# Side-chain swaps in a minibinder for a HotDog ACOT-type domain-containing protein

The target is a HotDog ACOT-type domain-containing protein.

Target sequence: MRQPGDISFRTRKWVKPEDLNANGTLFGGSLLRWIDEEAAIYAIVQLGNRRAVTKYMSEIEFVSSAVEGDLIEMGLTATRFGRTSLTMRAQVRNMITRELILSIDKIVFVSLDENGEPVPHGYTEITYDRDRIPAPTSPRRPQL

Starting binder: EVDFDAYDVLAILFGPAALRSDDDDVDFDYEAAAADPDIKIVYQRGGNSSGGRPVPVYLRPKR

This is the structural model for those sequences.
């Protein structure tokens, strides 16, 4: 049984030639950009606020390389709920071998109000649903 | 672009509005890092949450 706080690898990327540096390995900058995007989506789900922004990343470990044609997967999980912030960790691994490519032990997001100022979010625990995202102002049919 | 074979990434510090949060969640002394001659600061285009604005990346050469 998967426990709370375990990383679920929900996002996959196929490493393409345009993603590589001159040495033929995946650009660290591309990888960090992909992770920031996935982290932002995760933060929106956790905080119920589309104005959540990245504050800080640290303890970034580049463990192994990825090359053209590799299938990689990324996952995130919250580790701490602050008053206005959310701290999470991320891992990226080869989807087939499960070899770790990169880990980031601390990614911090801050919930902002409409004026761009930090605002309390009111949460203390992870949700595994989309129950914190406000309903749209008018109903929309899901696209298949 | 940064050669991650040659550099450790110590921290990435994002937009100033987020820095006004009073939660104690930044464990990197970026003022000391700015004064450290062994730490290189490069600006890279941020992700969607930064609106694509460049953000400082703090690097140290690997030994």
């Amino acid at each position: 049984m998967r426990q709370p706080g375990d990383i679920s690898f929900r996002t996959r990327k196929w490493v393409k030639p345009e993603d590589l540096n001159a040495n033929g390995t995946l650009f660290g900058g591309s990888l960090l950009r992909w992770i920031d995007e996935e982290a932002a989506i995760y933060a929106i789900v956790q905080l119920g606020n589309r104005r959540a922004v990245t504050k800080y990343m640290s303890e970034i470990e580049f463990v192994s390389s990825a090359v053209e044609g590799d299938l990689i997967e990324m996952g995130l999980t919250a580790t701490r709920f602050g008053r206005t912030s959310l701290t999470m960790r991320a891992q990226v691994r080869n989807m087939i071998t499960r070899e770790l490519i990169l880990s980031i032990d601390k990614i911090v997001f801050v919930s902002l109000d409409e004026n761009g100022e930090p605002v309390p979010h009111g949460y203390t625990e992870i949700t595994y649903d989309r129950d914190r995202i406000p309903a749209p102002t008018s109903p929309r049919r899901p696209q298949l | 672009e940064v050669d991650f074979d040659a550099y450790d990434v110590l921290a990435i510090l994002f937009g100033p509005a987020a820095l006004r949060s009073d939660d104690d969640d930044v464990d990197f002394d970026y003022e000391a890092a700015a004064a450290d001659p062994d730490i290189k600061i490069v600006y890279q285009r941020g992700g969607n949450s930064s609106g694509g604005r460049p953000v400082p990346v703090y690097l140290r050469p690997k030994r």

Every structure and binding outcome described here comes from prediction, and none has been measured.

1. With the binder swaps F4H and F14D, the predicted interaction keeps about the strength of the starting sequence, which remains the working design. H4 lies against target G28 and F62, as F4 does. D14 retains the main-chain hydrogen bond to target K55, which needs no particular side chain, but gives up target Y56 and M57. A new salt bridge from binder D25 to target R80 may compensate.

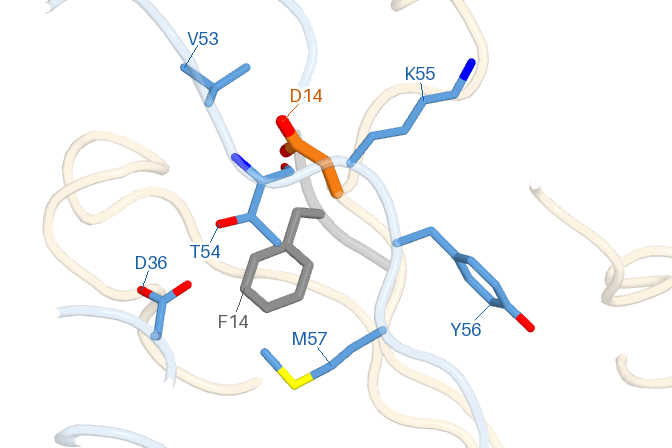
F14D beside target T54, K55, Y56 and M57, with the old side chain gray, the new one orange and target residues blue. Throughout, dashed lines are the polar contacts of just the one model drawn; some don't hold up in repeat predictions, and the text doesn't count them.

2. Carrying E1Y and G15N, the modelled complex appears more stable, and this variant becomes the working design. Both loop positions previously only graze the target. Y1 now rests against target F27, while N15 meets target V53 and hydrogen-bonds to the backbone of T54. An amide suits exposed backbone, but this step cannot divide the credit.

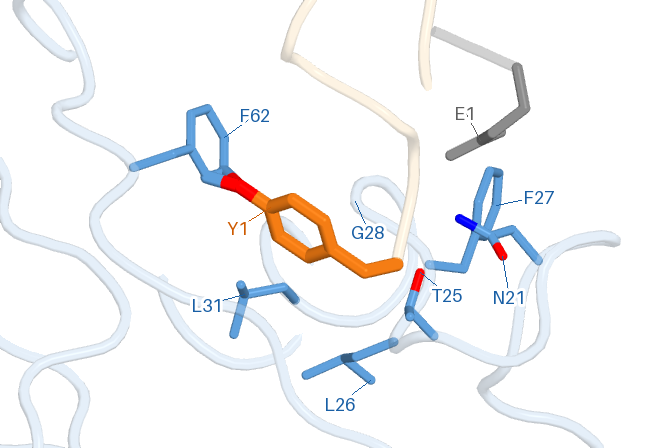
E1Y near target N21, F27 and F62, with the old binder laid onto the new pose.

3. The predicted consequence of D22Y and D27W for complex formation is a large loss, and both are dropped. The binder's acidic loop forfeits the salt bridges from D22 to target R83 and from D27 to target K106, along with D27's hydrogen bond to target Y56. Neither ring finds a firm contact, suggesting that bulky aromatics fit this basic surface poorly.

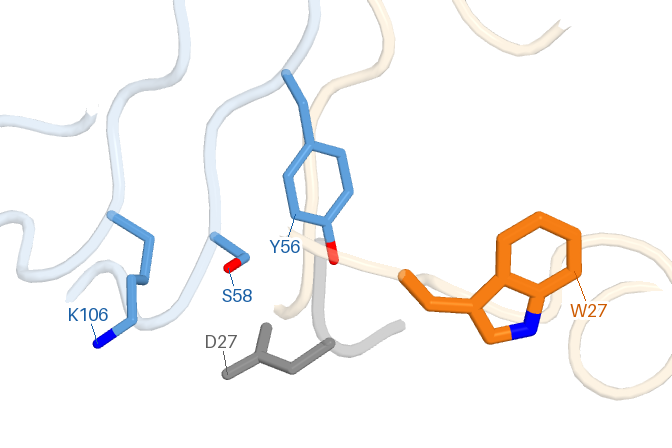
D27W with target Y56, S58 and K106.

4. For S49G, predicted affinity is about level, so serine stays. Its hydroxyl hydrogen-bonds to target D36 and T54, whereas glycine only brushes target V53. These loop bonds seem to add little, perhaps because water competes for them.

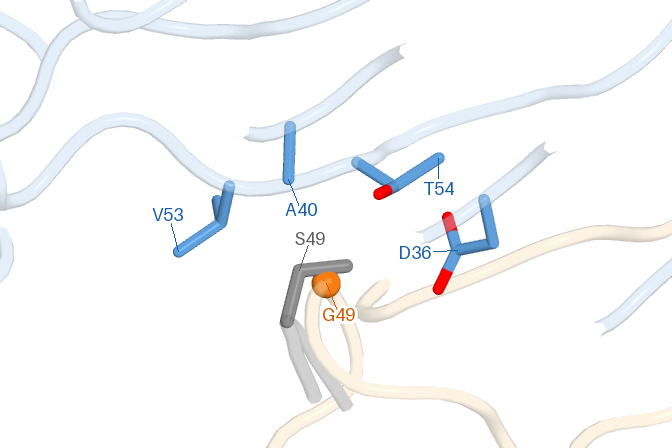
S49G with target D36, V53 and T54.

5. The interaction made by the I12Y and R20Q variant is predicted to lose strength against the working design, and the pair is set aside. In the binder's first strand, Y12 keeps the main-chain bond to target M57 and additionally reaches L32 and I60. In the first helix, neutral Q20 loses the salt bridge to target E117. Either swap could be responsible.

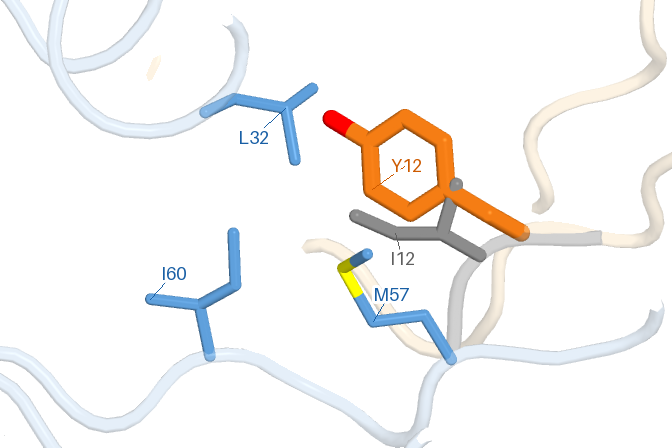
I12Y with target L32, M57 and I60.

6. With Y30F, the computed complex appears more stable, and the swap joins the working design. Either ring, projecting from the binder's second helix, lies against target Y56. Removing the hydroxyl may spare the cost of partly burying a polar group. Hydrogen bonds also appear elsewhere, from binder G47 to target D36 and from binder S49 to the backbone of target T54.

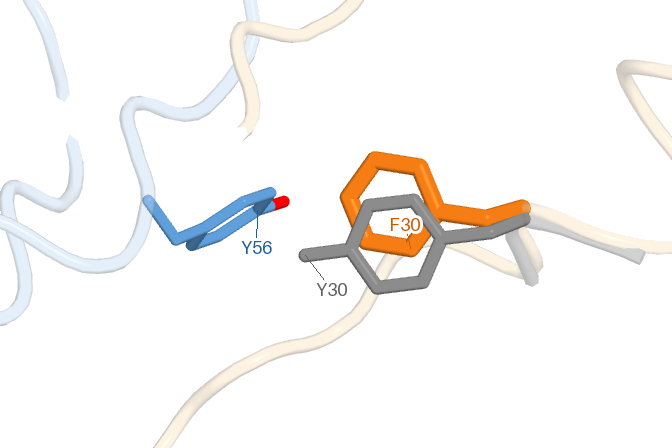
Y30F with target Y56.

7. V26R makes little difference to predicted complex formation and is not retained. Valine in this loop leans on target K55 and Y56, while arginine instead bonds through its backbone to target K106. Main-chain bonds from binder V9 and L10 disappear as one forms between binder N15 and target K55, so the changes may offset each other.

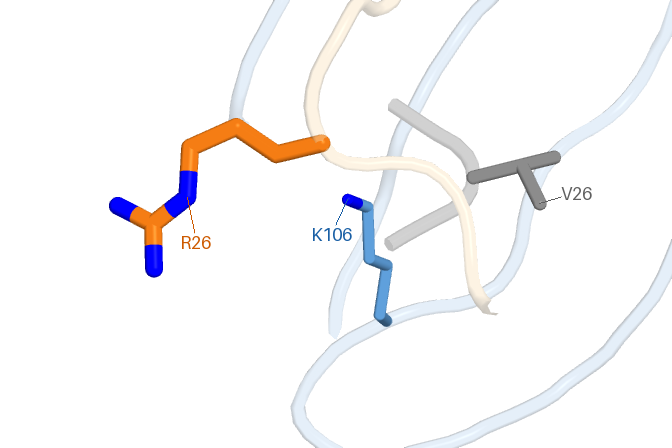
V26R near target K106, with the old binder laid onto the new pose.

8. For I12W, predicted affinity falls, and isoleucine stays. Tryptophan touches the same target residues, L32 and M57, and keeps the main-chain bond, but binder F14 loses contact with target Y56. It does so in step 5 too, which suggests that a large ring at position 12 disturbs its neighbour.

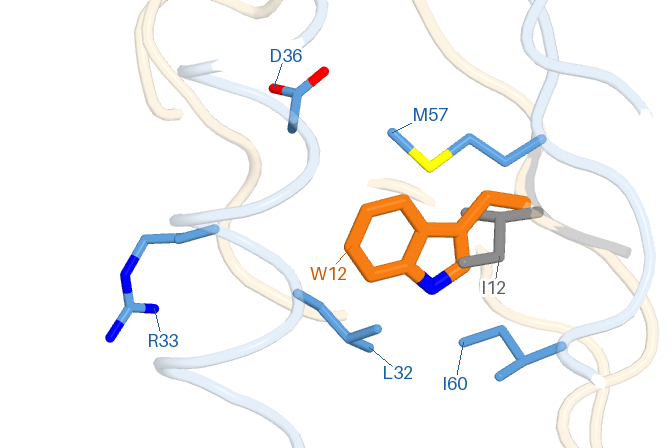
I12W with target L32, D36, M57 and I60.

9. The interaction made by the Y1E and N48P variant gains predicted strength, giving a new working design. Restoring E1 gives up the contact with target F27, so that aromatic pairing appears dispensable. P48 settles against target E37, which asparagine only skims, and binder N15 gains a main-chain bond to target K55. Proline may steady its loop, although its effect is not isolated.

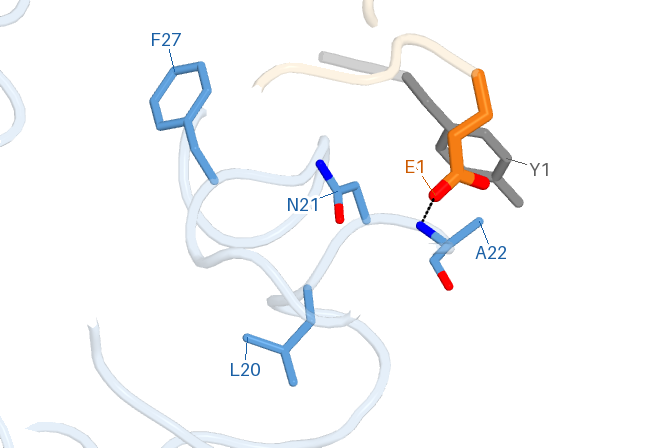
Y1E with target N21, A22 and F27.

10. Carrying F14K and R20H, the modelled complex appears far less stable, and neither swap is kept. K14 forms a salt bridge with target D36 but abandons the ring's contacts with target L32, Y56 and M57. H20 loses the bridge to target E117. Step 1 tolerates losing both the ring and that bridge, so the cost may lie in these particular replacements or in the changed background.

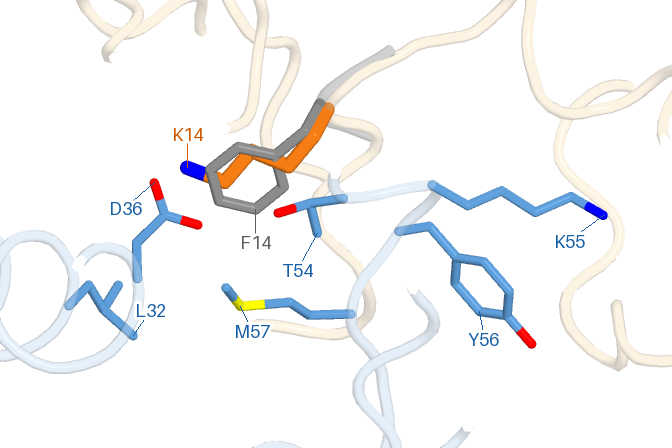
F14K with target L32, D36, T54, Y56 and M57.

11. The predicted consequence of A11L is weaker binding, so alanine remains. Leucine presses against target Y56 and S58, which alanine scarcely reaches. However, binder V9 leaves target F62, and binder D25 loses its salt bridge to target K55 and its contact with V108. Added bulk on this strand may unseat the surrounding interface.

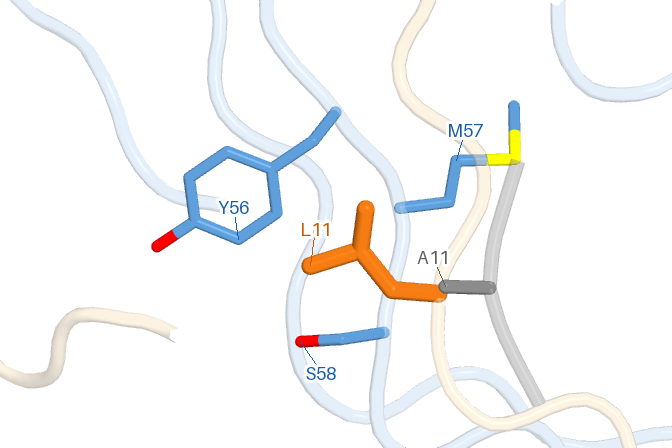
A11L with target Y56, M57 and S58.

12. With F4L and R53Y, predicted affinity drops, and the working design stands. L4 extends its loop's contact from target F27 to G28 and F62, while neither residue at binder position 53 holds a lasting target contact. Binder N15 loses hydrogen bonds to the backbone of target T54 and K55, a possible cause that cannot be assigned to either swap.

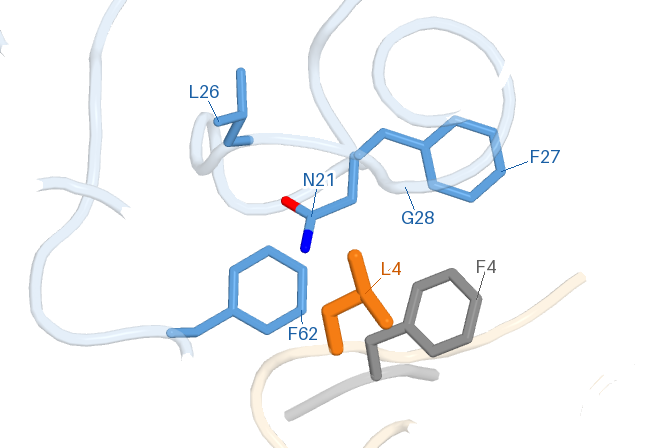
F4L with target F27, G28 and F62.

13. The V2L variant keeps about the predicted strength of the working design and is not adopted. Valine makes no persistent contact, and the longer leucine just grazes target F27, consistent with a position at the fringe of the interface.

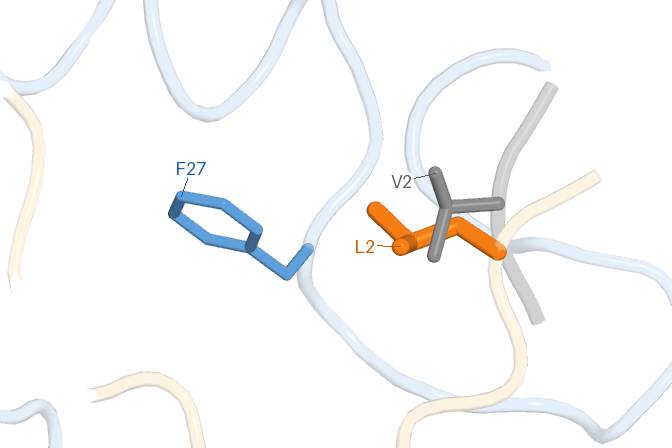
V2L with target F27.

14. Carrying S21D and D27G, the computed complex appears about as stable as the working design, which is retained. D21 preserves serine's contacts with target T84, V110 and P118 and adds a backbone bond to K55. G27 surrenders the bonds to target Y56 and K106, and binder D22 loses target R83. Binder D24 newly engages target K55, Y56 and V108, so a neighbouring carboxylate may make up the difference.

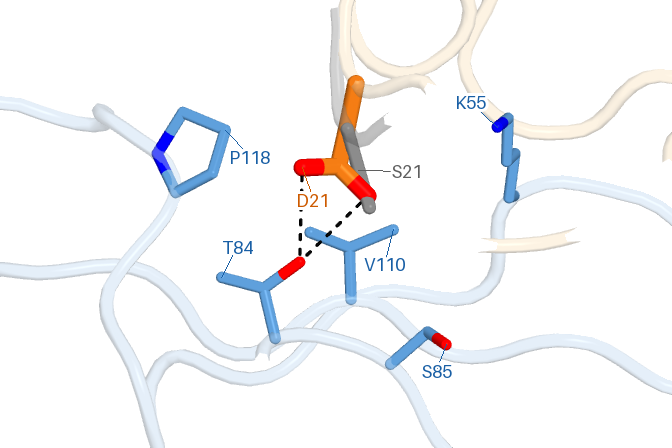
S21D with target K55, T84, V110 and P118.

15. S21Q and F30Y bring a large predicted loss in complex formation, and both are discarded. Q21 still bonds to target T84 but leaves V110, Y30 no longer holds target Y56, and binder N15 loses its main-chain bonds to target T54 and K55. Reversing step 6 probably contributes, and the longer glutamine may add to the cost.

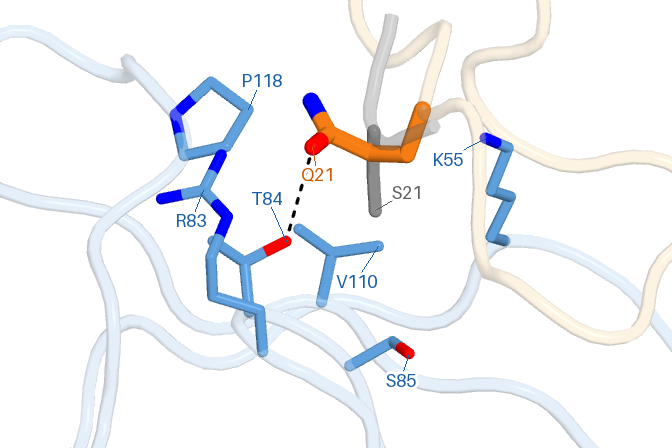
S21Q with target T84, V110 and P118.

16. For V9M and G47K, predicted affinity falls sharply, and neither is carried forward. M9 keeps the strand's main-chain bond to target I60 but trades contact with F62 for E59. K47 reaches target L32, R33 and D36, while binder N15, D25 and D27 lose backbone bonds to target K55 or Y56. Losing either a strand-favoring valine or a flexible loop glycine could shift the binder.

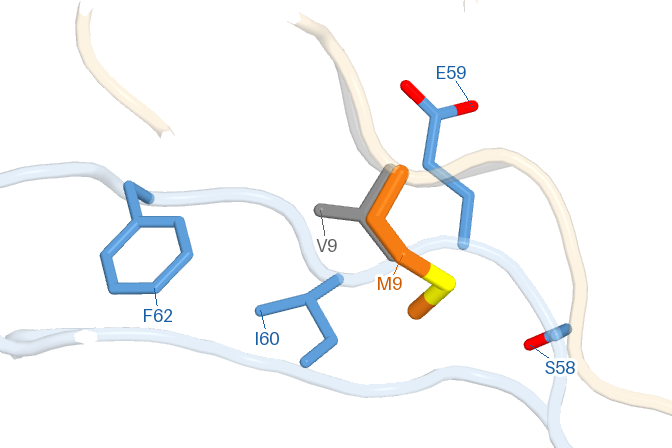
V9M with target E59, I60 and F62.

The best design overall is the working design from step 9. It differs from the start by G15N, Y30F and N48P, and is predicted to bind far better, with a confidently modelled interface.

Final binder: EVDFDAYDVLAILFNPAALRSDDDDVDFDFEAAAADPDIKIVYQRGGPSSGGRPVPVYLRPKR

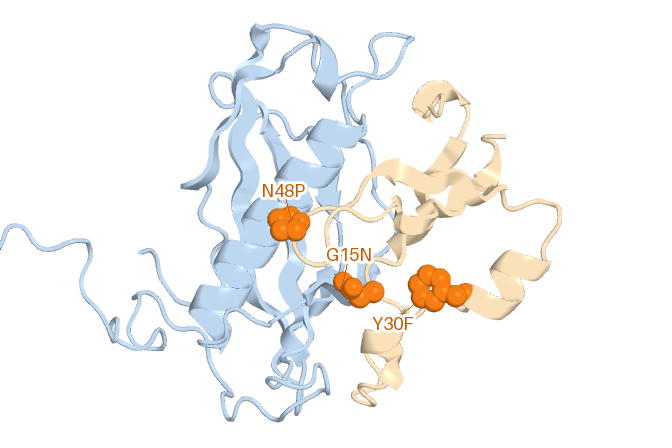
The whole final complex, with the target pale blue, the binder pale orange and the side chains of G15N, Y30F and N48P as orange spheres.

The predictions favor a binder that pairs its backbone with the target stretch from T54 to I60, here through binder V9, L10, I12, F14 and N15. Along this segment they favor compact side chains at 9 and 11, isoleucine at 12 and an amide at 15. Phenylalanine at 14 covers target L32, Y56 and M57, although aspartate is tolerated in the starting background. Elsewhere, phenylalanine suits binder position 30, the only gain traced to a single swap, and proline at 48 belongs to a favored pair.

The polar side of the modelled interface calls for complementary charges and short hydrogen-bonding side chains. Binder R20 meets target E117, binder S21 and D23 bond to target T84, and binder D22, D25 and D27 pair with target R83, K55 and K106, with some room for rearrangement.

The predictions disfavor leucine at binder position 11 and large rings at 12. On the less certain evidence of paired swaps, they also disfavor aromatics in the acidic loop, lysine at 14 or 47, methionine at 9, glutamine at 21, replacing R20, and F4L with R53Y. Extra local contact tends not to help when established contacts nearby are lost.